# Tuning a nanobody against a heavy metal transport/detoxification protein

An aspartate stood out on one helix of this target, a negative charge beside a small patch of valine and alanine side chains. The target was a heavy metal transport/detoxification protein from Alphaproteobacteria, possibly a single domain of it.

Target sequence: MQFHIDTMTCFGCARSVTKAIQSVDPAAVVKADPENRKIEVETSAGRADIESVLADAGYPASREAA

The binder was a nanobody of 118 residues, numbered sequentially rather than by an antibody scheme.

Starting sequence: EVQLVESGGGLVQAGGSLRLSCAASGSISSSPVNRWYRQAPGKQRELVASIFRSGSTQYVDSVKGRFTISRDNAENTLYLQMNSLKPEDTAVYYCWDVQVKGGIREYWGQGTQVTVSS

Here is the predicted structure of the unmutated complex.
């Protein structure tokens, strides 16, 4: 699943995002692209629970245009 | 800071049931996920069940259909209903909490012993 994160502007931010996701699912695989403010996540956790932990960490996912 | 206290463990015969409780000193509704772990003698601590803020649950395969994790946010209490208990379920059961706002912090209870006799 993919997320757009406006506040993830550097690799330090990407590490924080990765740690937050892995606190919910330690087996999650996160590919971060801070230049495009995007992440790709492979996880068994639901999208809503990933969005929730990202918001807790201070990196809320933005809604993508339909 | 969150303090966690487990209760409800004990000795039960195979096929029996127990309900574990975990009382929290802080709001567990602020946690993105709560878990139960267990550790059998001579083994590593293993994940048993997770409950997410959304209310979705996940279980290790060995307990699926037998154990149910639940959470009462008003009482700040996490539960594990254990049915159809087997001797291999014998372990110390720990509840676990994580807080993420302001940095990731994990909290563990002291554990409650569950013993299942054949």
């Amino acid at each position: 699943m993919q997320f757009h994160i406006d506040t993830m502007t550097c690799f330090g931010c990407a590490r924080s995002v990765t740690k937050a996701i892995q606190s919910v699912d330690p087996a999650a695989v996160v590919k971060a692209d801070p230049e495009n403010r995007k992440i790709e996540v492979e996880t068994s956790a639901g999208r809503a629970d990933i969005e929730s932990v990202l918001a807790d960490a201070g990196y809320p996912a933005s809604r993508e245009a339909a | 800071e969150v303090q966690l206290v487990e209760s409800g463990g004990g000795l039960v015969q195979a096929g029996g049931s127990l309900r574990l409780s975990c009382a929290a000193s802080g709001s567990i509704s602020s946690s993105p996920v709560n878990r139960w772990y267990r550790q059998a003698p001579g083994k590593q601590r293993e994940l048993v069940a997770s409950i997410f803020r959304s209310g979705s649950t996940q279980y290790v395969d060995s307990v699926k259909g037998r154990f149910t994790i639940s959470r009462d946010n008003a009482e700040n209490t996490l539960y594990l209903q254990m049915n159809s208990l087997k001797p291999e379920d014998t372990a110390v059961y720990y509840c676990w909490d994580v807080q993420v706002k302001g940095g990731i912090r994990e909290y563990w209870g002291q554990g409650t012993q569950v013993t299942v006799s054949s």

Every structure and binding effect described here was computed, and none was measured.

That aspartate was the target's Asp56. Its helix also carried Asp49, Ser52, Val53 and Ala57, after a loop holding Ser44, Ala45 and Gly46. Another helix supplied Lys19, Ala20, Ser23 and Val24. All three nanobody binding loops, CDR1, CDR2 and CDR3, reached this surface. Each trial changed the running best, initially the starting design, and was compared with it. Changed residues always belonged to the binder.

## Trial 1: Arg53 to Ile, Lys101 to Arg

In CDR2, Arg53 formed a salt bridge with target Asp56, and both packed against and hydrogen-bonded to target Ser52. In CDR3, Lys101 rested on that same aspartate. Scored against the target, this variant showed a predicted loss in affinity. No reliable pose emerged. Isoleucine could supply neither charge nor side-chain hydrogen bonds, probably the more disruptive change.

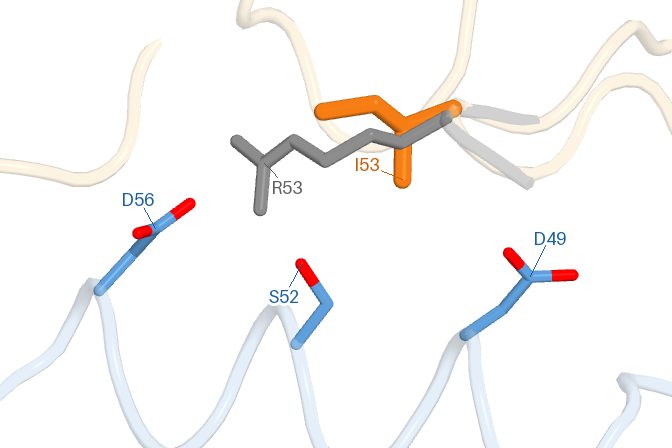
Arg53 to Ile near target Asp49, Ser52 and Asp56, with the old side chain gray, the new one orange and target residues blue. The close-ups each come from a single predicted structure, whose polar contacts are dashed; the discussion ignores those that don't recur across predictions.

## Trial 2: Pro32 to Asn, Phe52 to Tyr

Pro32 in CDR1 lay against target Val24 and Val53, while Phe52 in CDR2 covered target Val24, Ala45 and Asp49. The model expected binding to rise, and both changes were carried forward.

Asn32 kept both valine contacts and added a hydrogen bond to target Asp56. Tyr52 retained target Ala45 and Asp49. A few contacts disappeared, including Arg53's hydrogen bond to target Ser52. The new amide partner for the aspartate may have outweighed these losses, though neither change was tested alone.

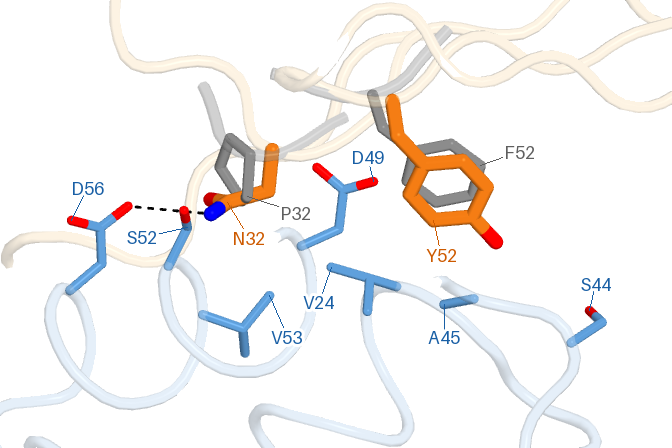
Phe52 to Tyr and Pro32 to Asn, with target Val24, Ala45, Asp49, Val53 and Asp56.

## Trial 3: Ser30 to Arg, Tyr52 to Val, Val100 to Pro

Ser30 in CDR1 only grazed target Asp56. Tyr52 lay on target Ala45 and Asp49, and Val100 in CDR3 on target Asp56 and Ala57. Introducing these changes gave much looser predicted binding, with no dependable placement. Losing the ring and constraining CDR3 with proline were both plausible causes.

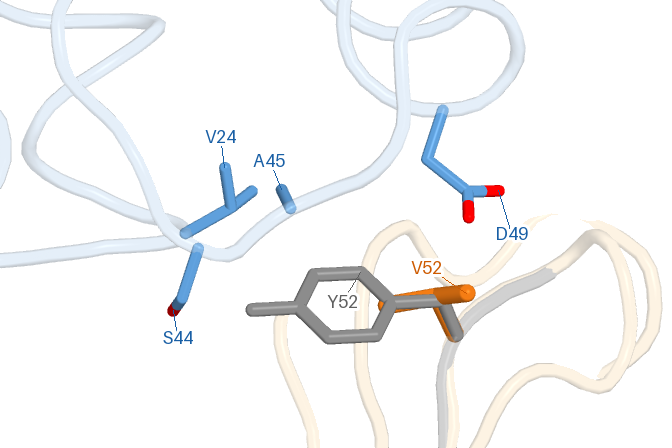
Tyr52 to Val, laid onto the earlier pose, with target Val24, Ser44, Ala45 and Asp49.

## Trial 4: Asn32 to Gly, Gln58 to Thr

Asn32 touched the two target valines and hydrogen-bonded to target Asp56. Gln58 in CDR2 bonded to the backbone and side chain of target Ser44. This variant scored a large predicted loss in affinity, and its pose was uncertain. Glycine had no side chain and threonine a shorter reach, so two polar anchors may have gone together.

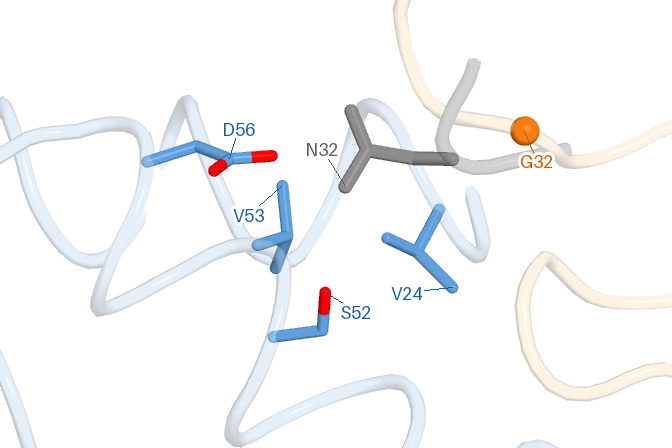
Asn32 to Gly, with target Val24, Ser52, Val53 and Asp56.

## Trial 5: Tyr52 to Leu, Ile104 to Arg

Tyr52 covered target Ala45 and Asp49, and Ile104 in CDR3 lay along target Lys19, Ala20 and Ser23. For this pair, binding was expected to fall sharply.

The pose shifted. Leu52 touched target Val24 and Asp49 but missed Ala45, while Arg104 traded its packing for a hydrogen bond to target Ser23. The binder's Arg35 and Gln58 each lost a bond to the target backbone. A positive charge near target Lys19 may also have been unwelcome.

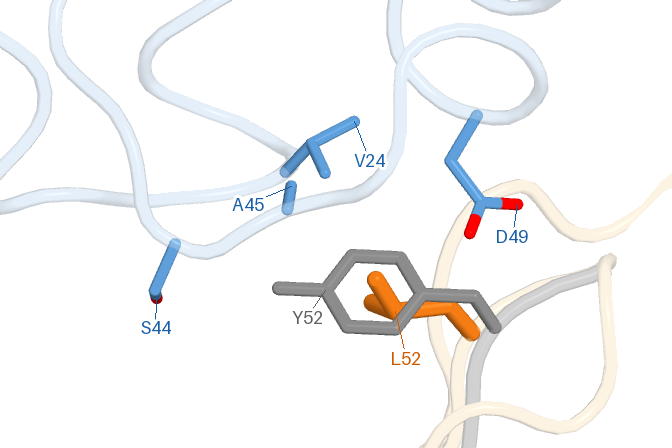
Tyr52 to Leu, with target Val24, Ser44, Ala45 and Asp49.

## Trial 6: Tyr52 to Leu, Arg53 to Pro

Tyr52 rested on target Ala45 and Asp49, next to Arg53 and its salt bridge to target Asp56. With both replaced, predicted binding was far looser.

Leu52 again missed target Ala45, and Pro53 merely packed on target Asp49. The binder's Ser31 gained a hydrogen bond to target Asp56, but Asn32 lost its own. One neutral bond apparently could not replace both of the aspartate's earlier partners.

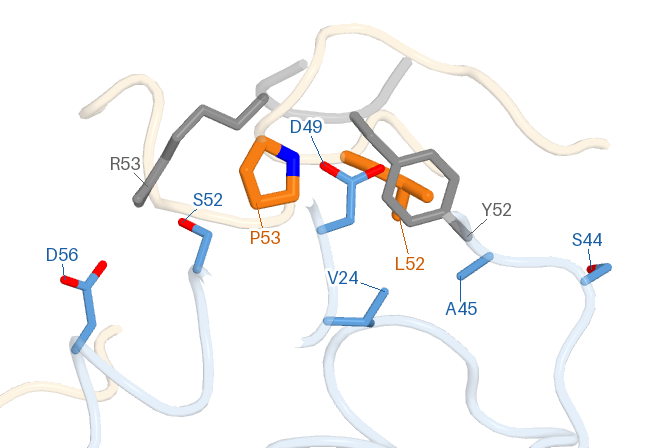
Tyr52 to Leu and Arg53 to Pro, with target Val24, Ala45, Asp49 and Asp56.

## Trial 7: Tyr52 to Glu, Gly102 to Phe

Tyr52 contacted target Ala45 and Asp49, whereas Gly102 in CDR3 hardly reached target Asp56. The computed result was a large loss in affinity, without a trustworthy pose. Glutamate would have put a negative charge beside target Asp49, and phenylalanine might have crowded the loop.

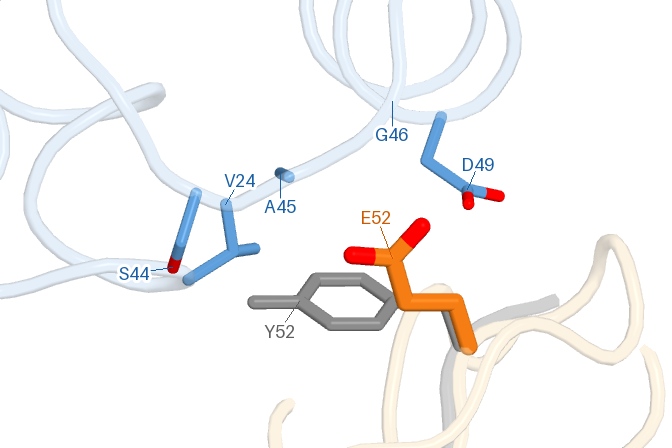
Tyr52 to Glu, laid onto the earlier pose, with target Val24, Ala45 and Asp49.

## Trial 8: Ser56 to Lys, Val98 to Leu, Lys101 to Arg

Ser56 in CDR2 just brushed target Asp49. In CDR3, Val98 touched target Val24 and Lys101 touched target Asp56. The model expected binding to rise, and all three changes joined the running best.

Lys56 hydrogen-bonded to the backbone of target Ser44, Leu98 spanned target Ser23 and Val24, and Arg101 added a salt bridge to target Asp56. Each extended the interface, so the credit could not be divided. Arg101's presence here suggested that Ile53 had been the problem in trial 1.

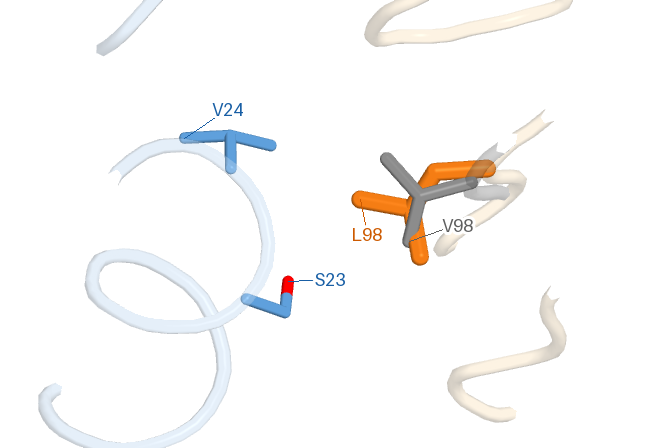
Val98 to Leu, with target Ser23 and Val24.

## Trial 9: Arg53 to Ala, Ser54 to Val, Trp96 to Tyr

Arg53 paired with target Asp56, and Ser54 in CDR2 hydrogen-bonded to target Asp49 through both backbone and side chain. Trp96 in CDR3 scarcely met target Ser23. Introducing the three changes made predicted binding much looser and left the pose unresolved. Nonpolar side chains probably deprived both aspartates of partners.

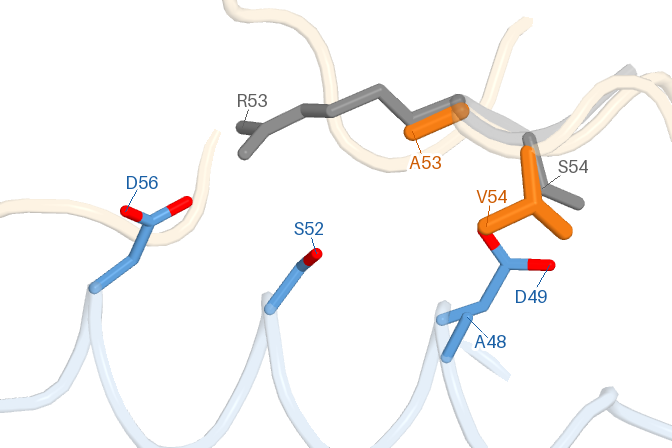
Arg53 to Ala and Ser54 to Val, laid onto the earlier pose, with target Asp49, Ser52 and Asp56.

## Trial 10: Arg53 to Leu, Ser54 to Asp

Arg53 and Ser54 engaged target Asp56 and Asp49, respectively. Scored against the target, the variant showed a large predicted loss in affinity. Again no convincing pose appeared. Leucine could not form the salt bridge, and the new aspartate likely repelled target Asp49.

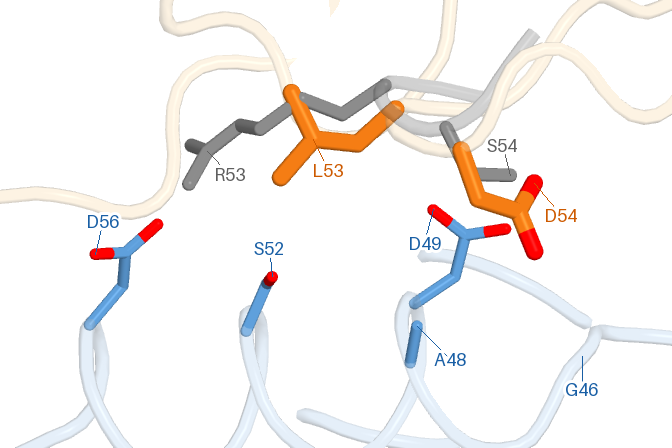
Arg53 to Leu and Ser54 to Asp, laid onto the earlier pose, with target Asp49, Ser52 and Asp56.

## Trial 11: Asn32 to Pro, Gln58 to Asn

Asn32 touched target Val53 and bonded to target Asp56, while Gln58 held target Ser44 twice. Binding was expected to fall steeply.

Pro32 packed on both target valines but could not donate a hydrogen bond. Asn58, one methylene shorter than glutamine, hardly reached target Ser44. Arg53 regained its bond to target Ser52 and Val100 its contact with target Val53, apparently too little compensation.

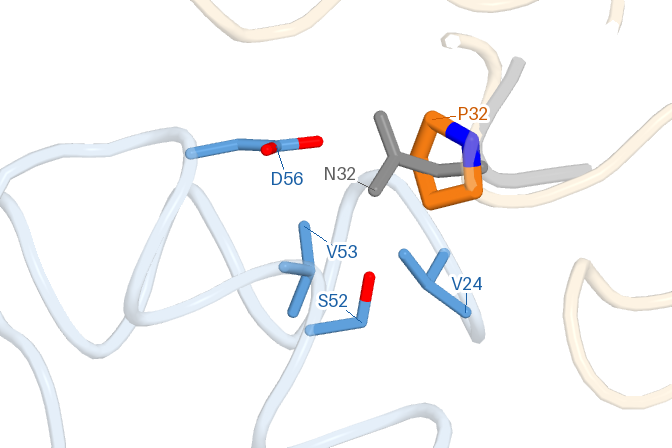
Asn32 to Pro, with target Val24, Ser52, Val53 and Asp56.

## Trial 12: Arg53 to Tyr, Leu98 to Ile

Arg53 supplied its salt bridge to target Asp56, and Leu98 lay over target Ser23 and Val24. With these changes, predicted binding loosened.

Tyr53 packed on target Ser52 and bonded through its backbone to target Asp49, while Ile98 kept only target Ser23. The ring found a surface to lie on, but that probably did not replace the charge pair.

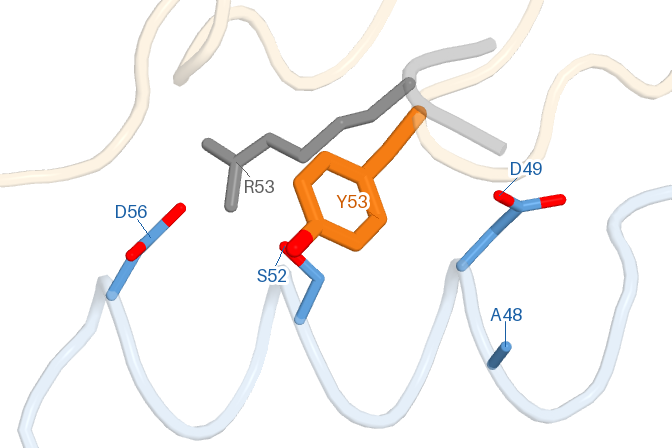
Arg53 to Tyr, with target Asp49, Ser52 and Asp56.

## Trial 13: Val33 to Ile, Gln99 to Arg

Val33 in CDR1 sat against target Val24, and Gln99 in CDR3 had no lasting target contact. This variant scored a predicted gain in affinity and became the running best.

Ile33 still touched target Val24, Arg99 found no steady partner, and Leu98 lost its contact with that valine. The contacts did not explain the gain. Snugger packing or longer-range attraction to the acidic helix remained possibilities.

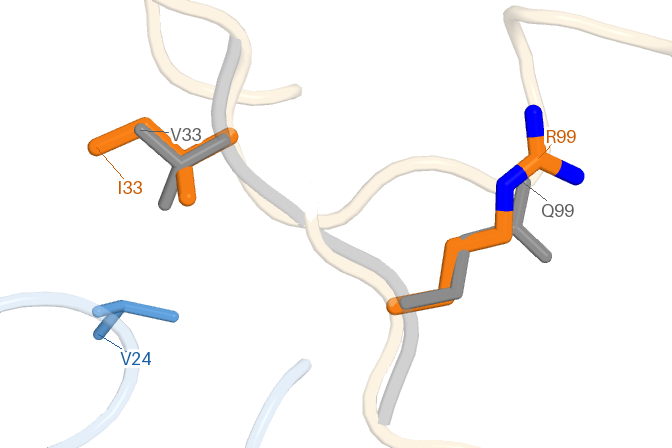
Val33 to Ile and Gln99 to Arg, with target Val24.

## Trial 14: Tyr52 to Gly, Val100 to Ile

By now Tyr52 packed on target Val24, Ala45 and Asp49 and hydrogen-bonded to that valine's backbone. Val100 touched target Asp56 and Ala57. The model expected binding to fall sharply.

Gly52 retained only a faint contact with target Asp49. Ile100 added target Val53, and Arg53, Lys56 and Leu98 each gained a contact, but these probably could not offset the missing ring.

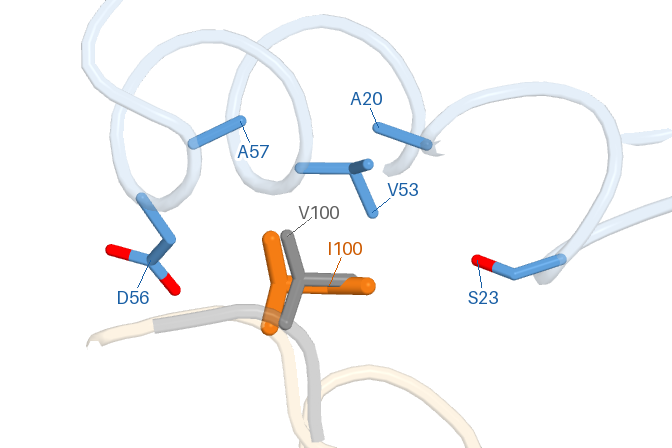
Val100 to Ile, with target Val53, Asp56 and Ala57.

## Trial 15: Ile33 to Val, Arg53 to His

Ile33 contacted target Val24, and Arg53 paired with target Asp56. Introducing both changes gave looser predicted binding.

Val33 kept its contact and Leu98 regained target Val24, but His53 only skimmed target Asp49. Histidine, shorter and usually neutral, seemed a poor substitute for arginine, although the return to valine may have contributed.

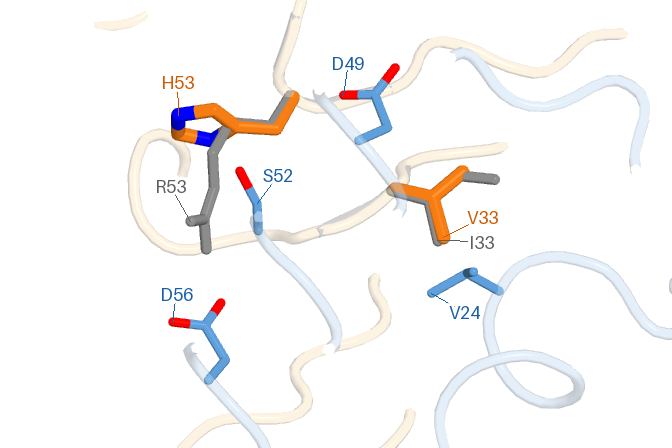
Arg53 to His and Ile33 to Val, with target Val24, Asp49, Ser52 and Asp56.

## Trial 16: Tyr52 to Arg, Arg101 to Asn

Tyr52 spanned target Val24, Ala45 and Asp49, and Arg101 rested on target Asp56. The variant showed a large predicted loss in affinity and could not be placed reliably. Even beside an aspartate, positive charge seemed no replacement for the ring, though losing Arg101's length and charge could also have mattered.

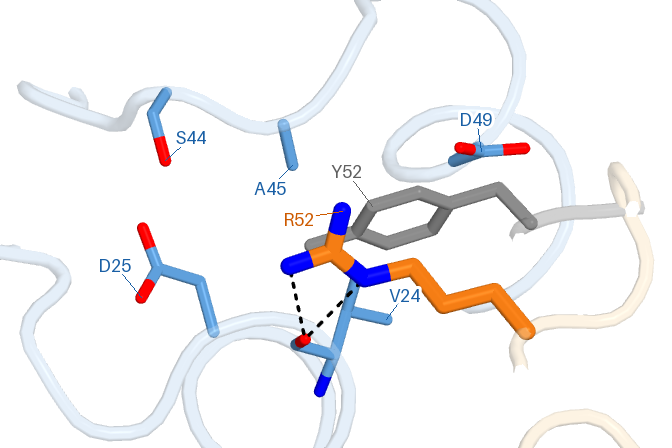
Tyr52 to Arg, with target Val24, Ala45 and Asp49.

## Trial 17: Ile33 to Leu, Val100 to Leu

Ile33 lay on target Val24, and Val100 on target Asp56 and Ala57. For this pair, the model expected binding to fall.

Leu33 kept its partner, but Leu100 moved to target Ala20 and Val53. Leu98 regained target Val24, while Asn32 lost target Val53. Leucine's different branching may have fitted this patch less well.

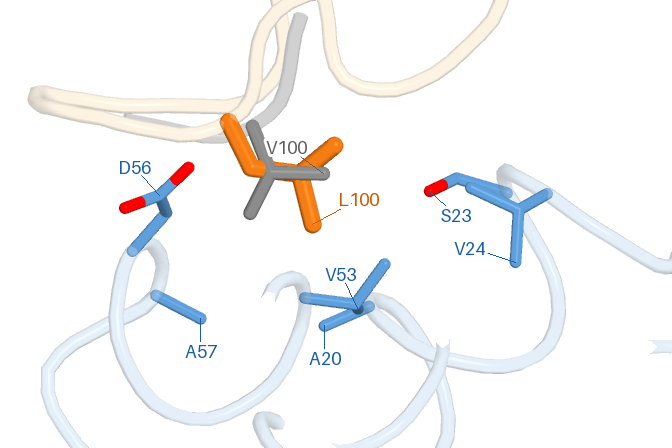
Val100 to Leu, with target Ala20, Val53, Asp56 and Ala57.

## The final design

The overall best came from trial 13. It carried Asn32, Ile33, Tyr52, Lys56, Leu98, Arg99 and Arg101 as changes from the start. Its predicted binding was far better than the starting design's, and its interface was modelled with confidence.

Final sequence: EVQLVESGGGLVQAGGSLRLSCAASGSISSSNINRWYRQAPGKQRELVASIYRSGKTQYVDSVKGRFTISRDNAENTLYLQMNSLKPEDTAVYYCWDLRVRGGIREYWGQGTQVTVSS

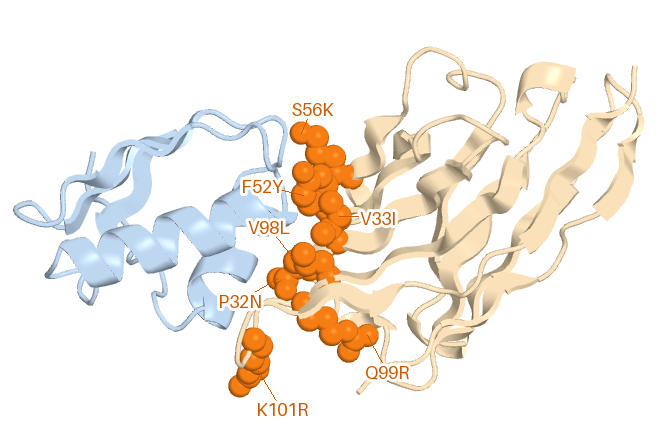
The whole final complex, with the target pale blue, the binder pale orange and side chains differing from the start as orange spheres.

## What the target wanted from a binder

The predictions favored polar partners for the target's two aspartates. Target Asp56 took a salt bridge from Arg53 and a hydrogen bond from Asn32, with Arg101 packed alongside. Target Asp49 took two hydrogen bonds from Ser54. At target Ser44, the long side chains of Gln58 and Lys56 supplied hydrogen bonds, and Arg35 did the same for the backbone of target Val24.

Among these anchors, the predictions favored an aromatic ring at binder position 52, with tyrosine covering target Val24, Ala45 and Asp49. Aliphatic side chains completed the interface: Ile33 on target Val24, Leu98 and Ile104 around target Ser23, and compact Val100 against target Asp56 and Ala57.

Because changes always came in groups, the cautions remained inferences. The predictions disfavored replacing Arg53, removing the ring at binder position 52, shortening Gln58, stripping hydrogen-bond donors from Asn32 or Ser54, and placing acidic side chains beside target Asp49.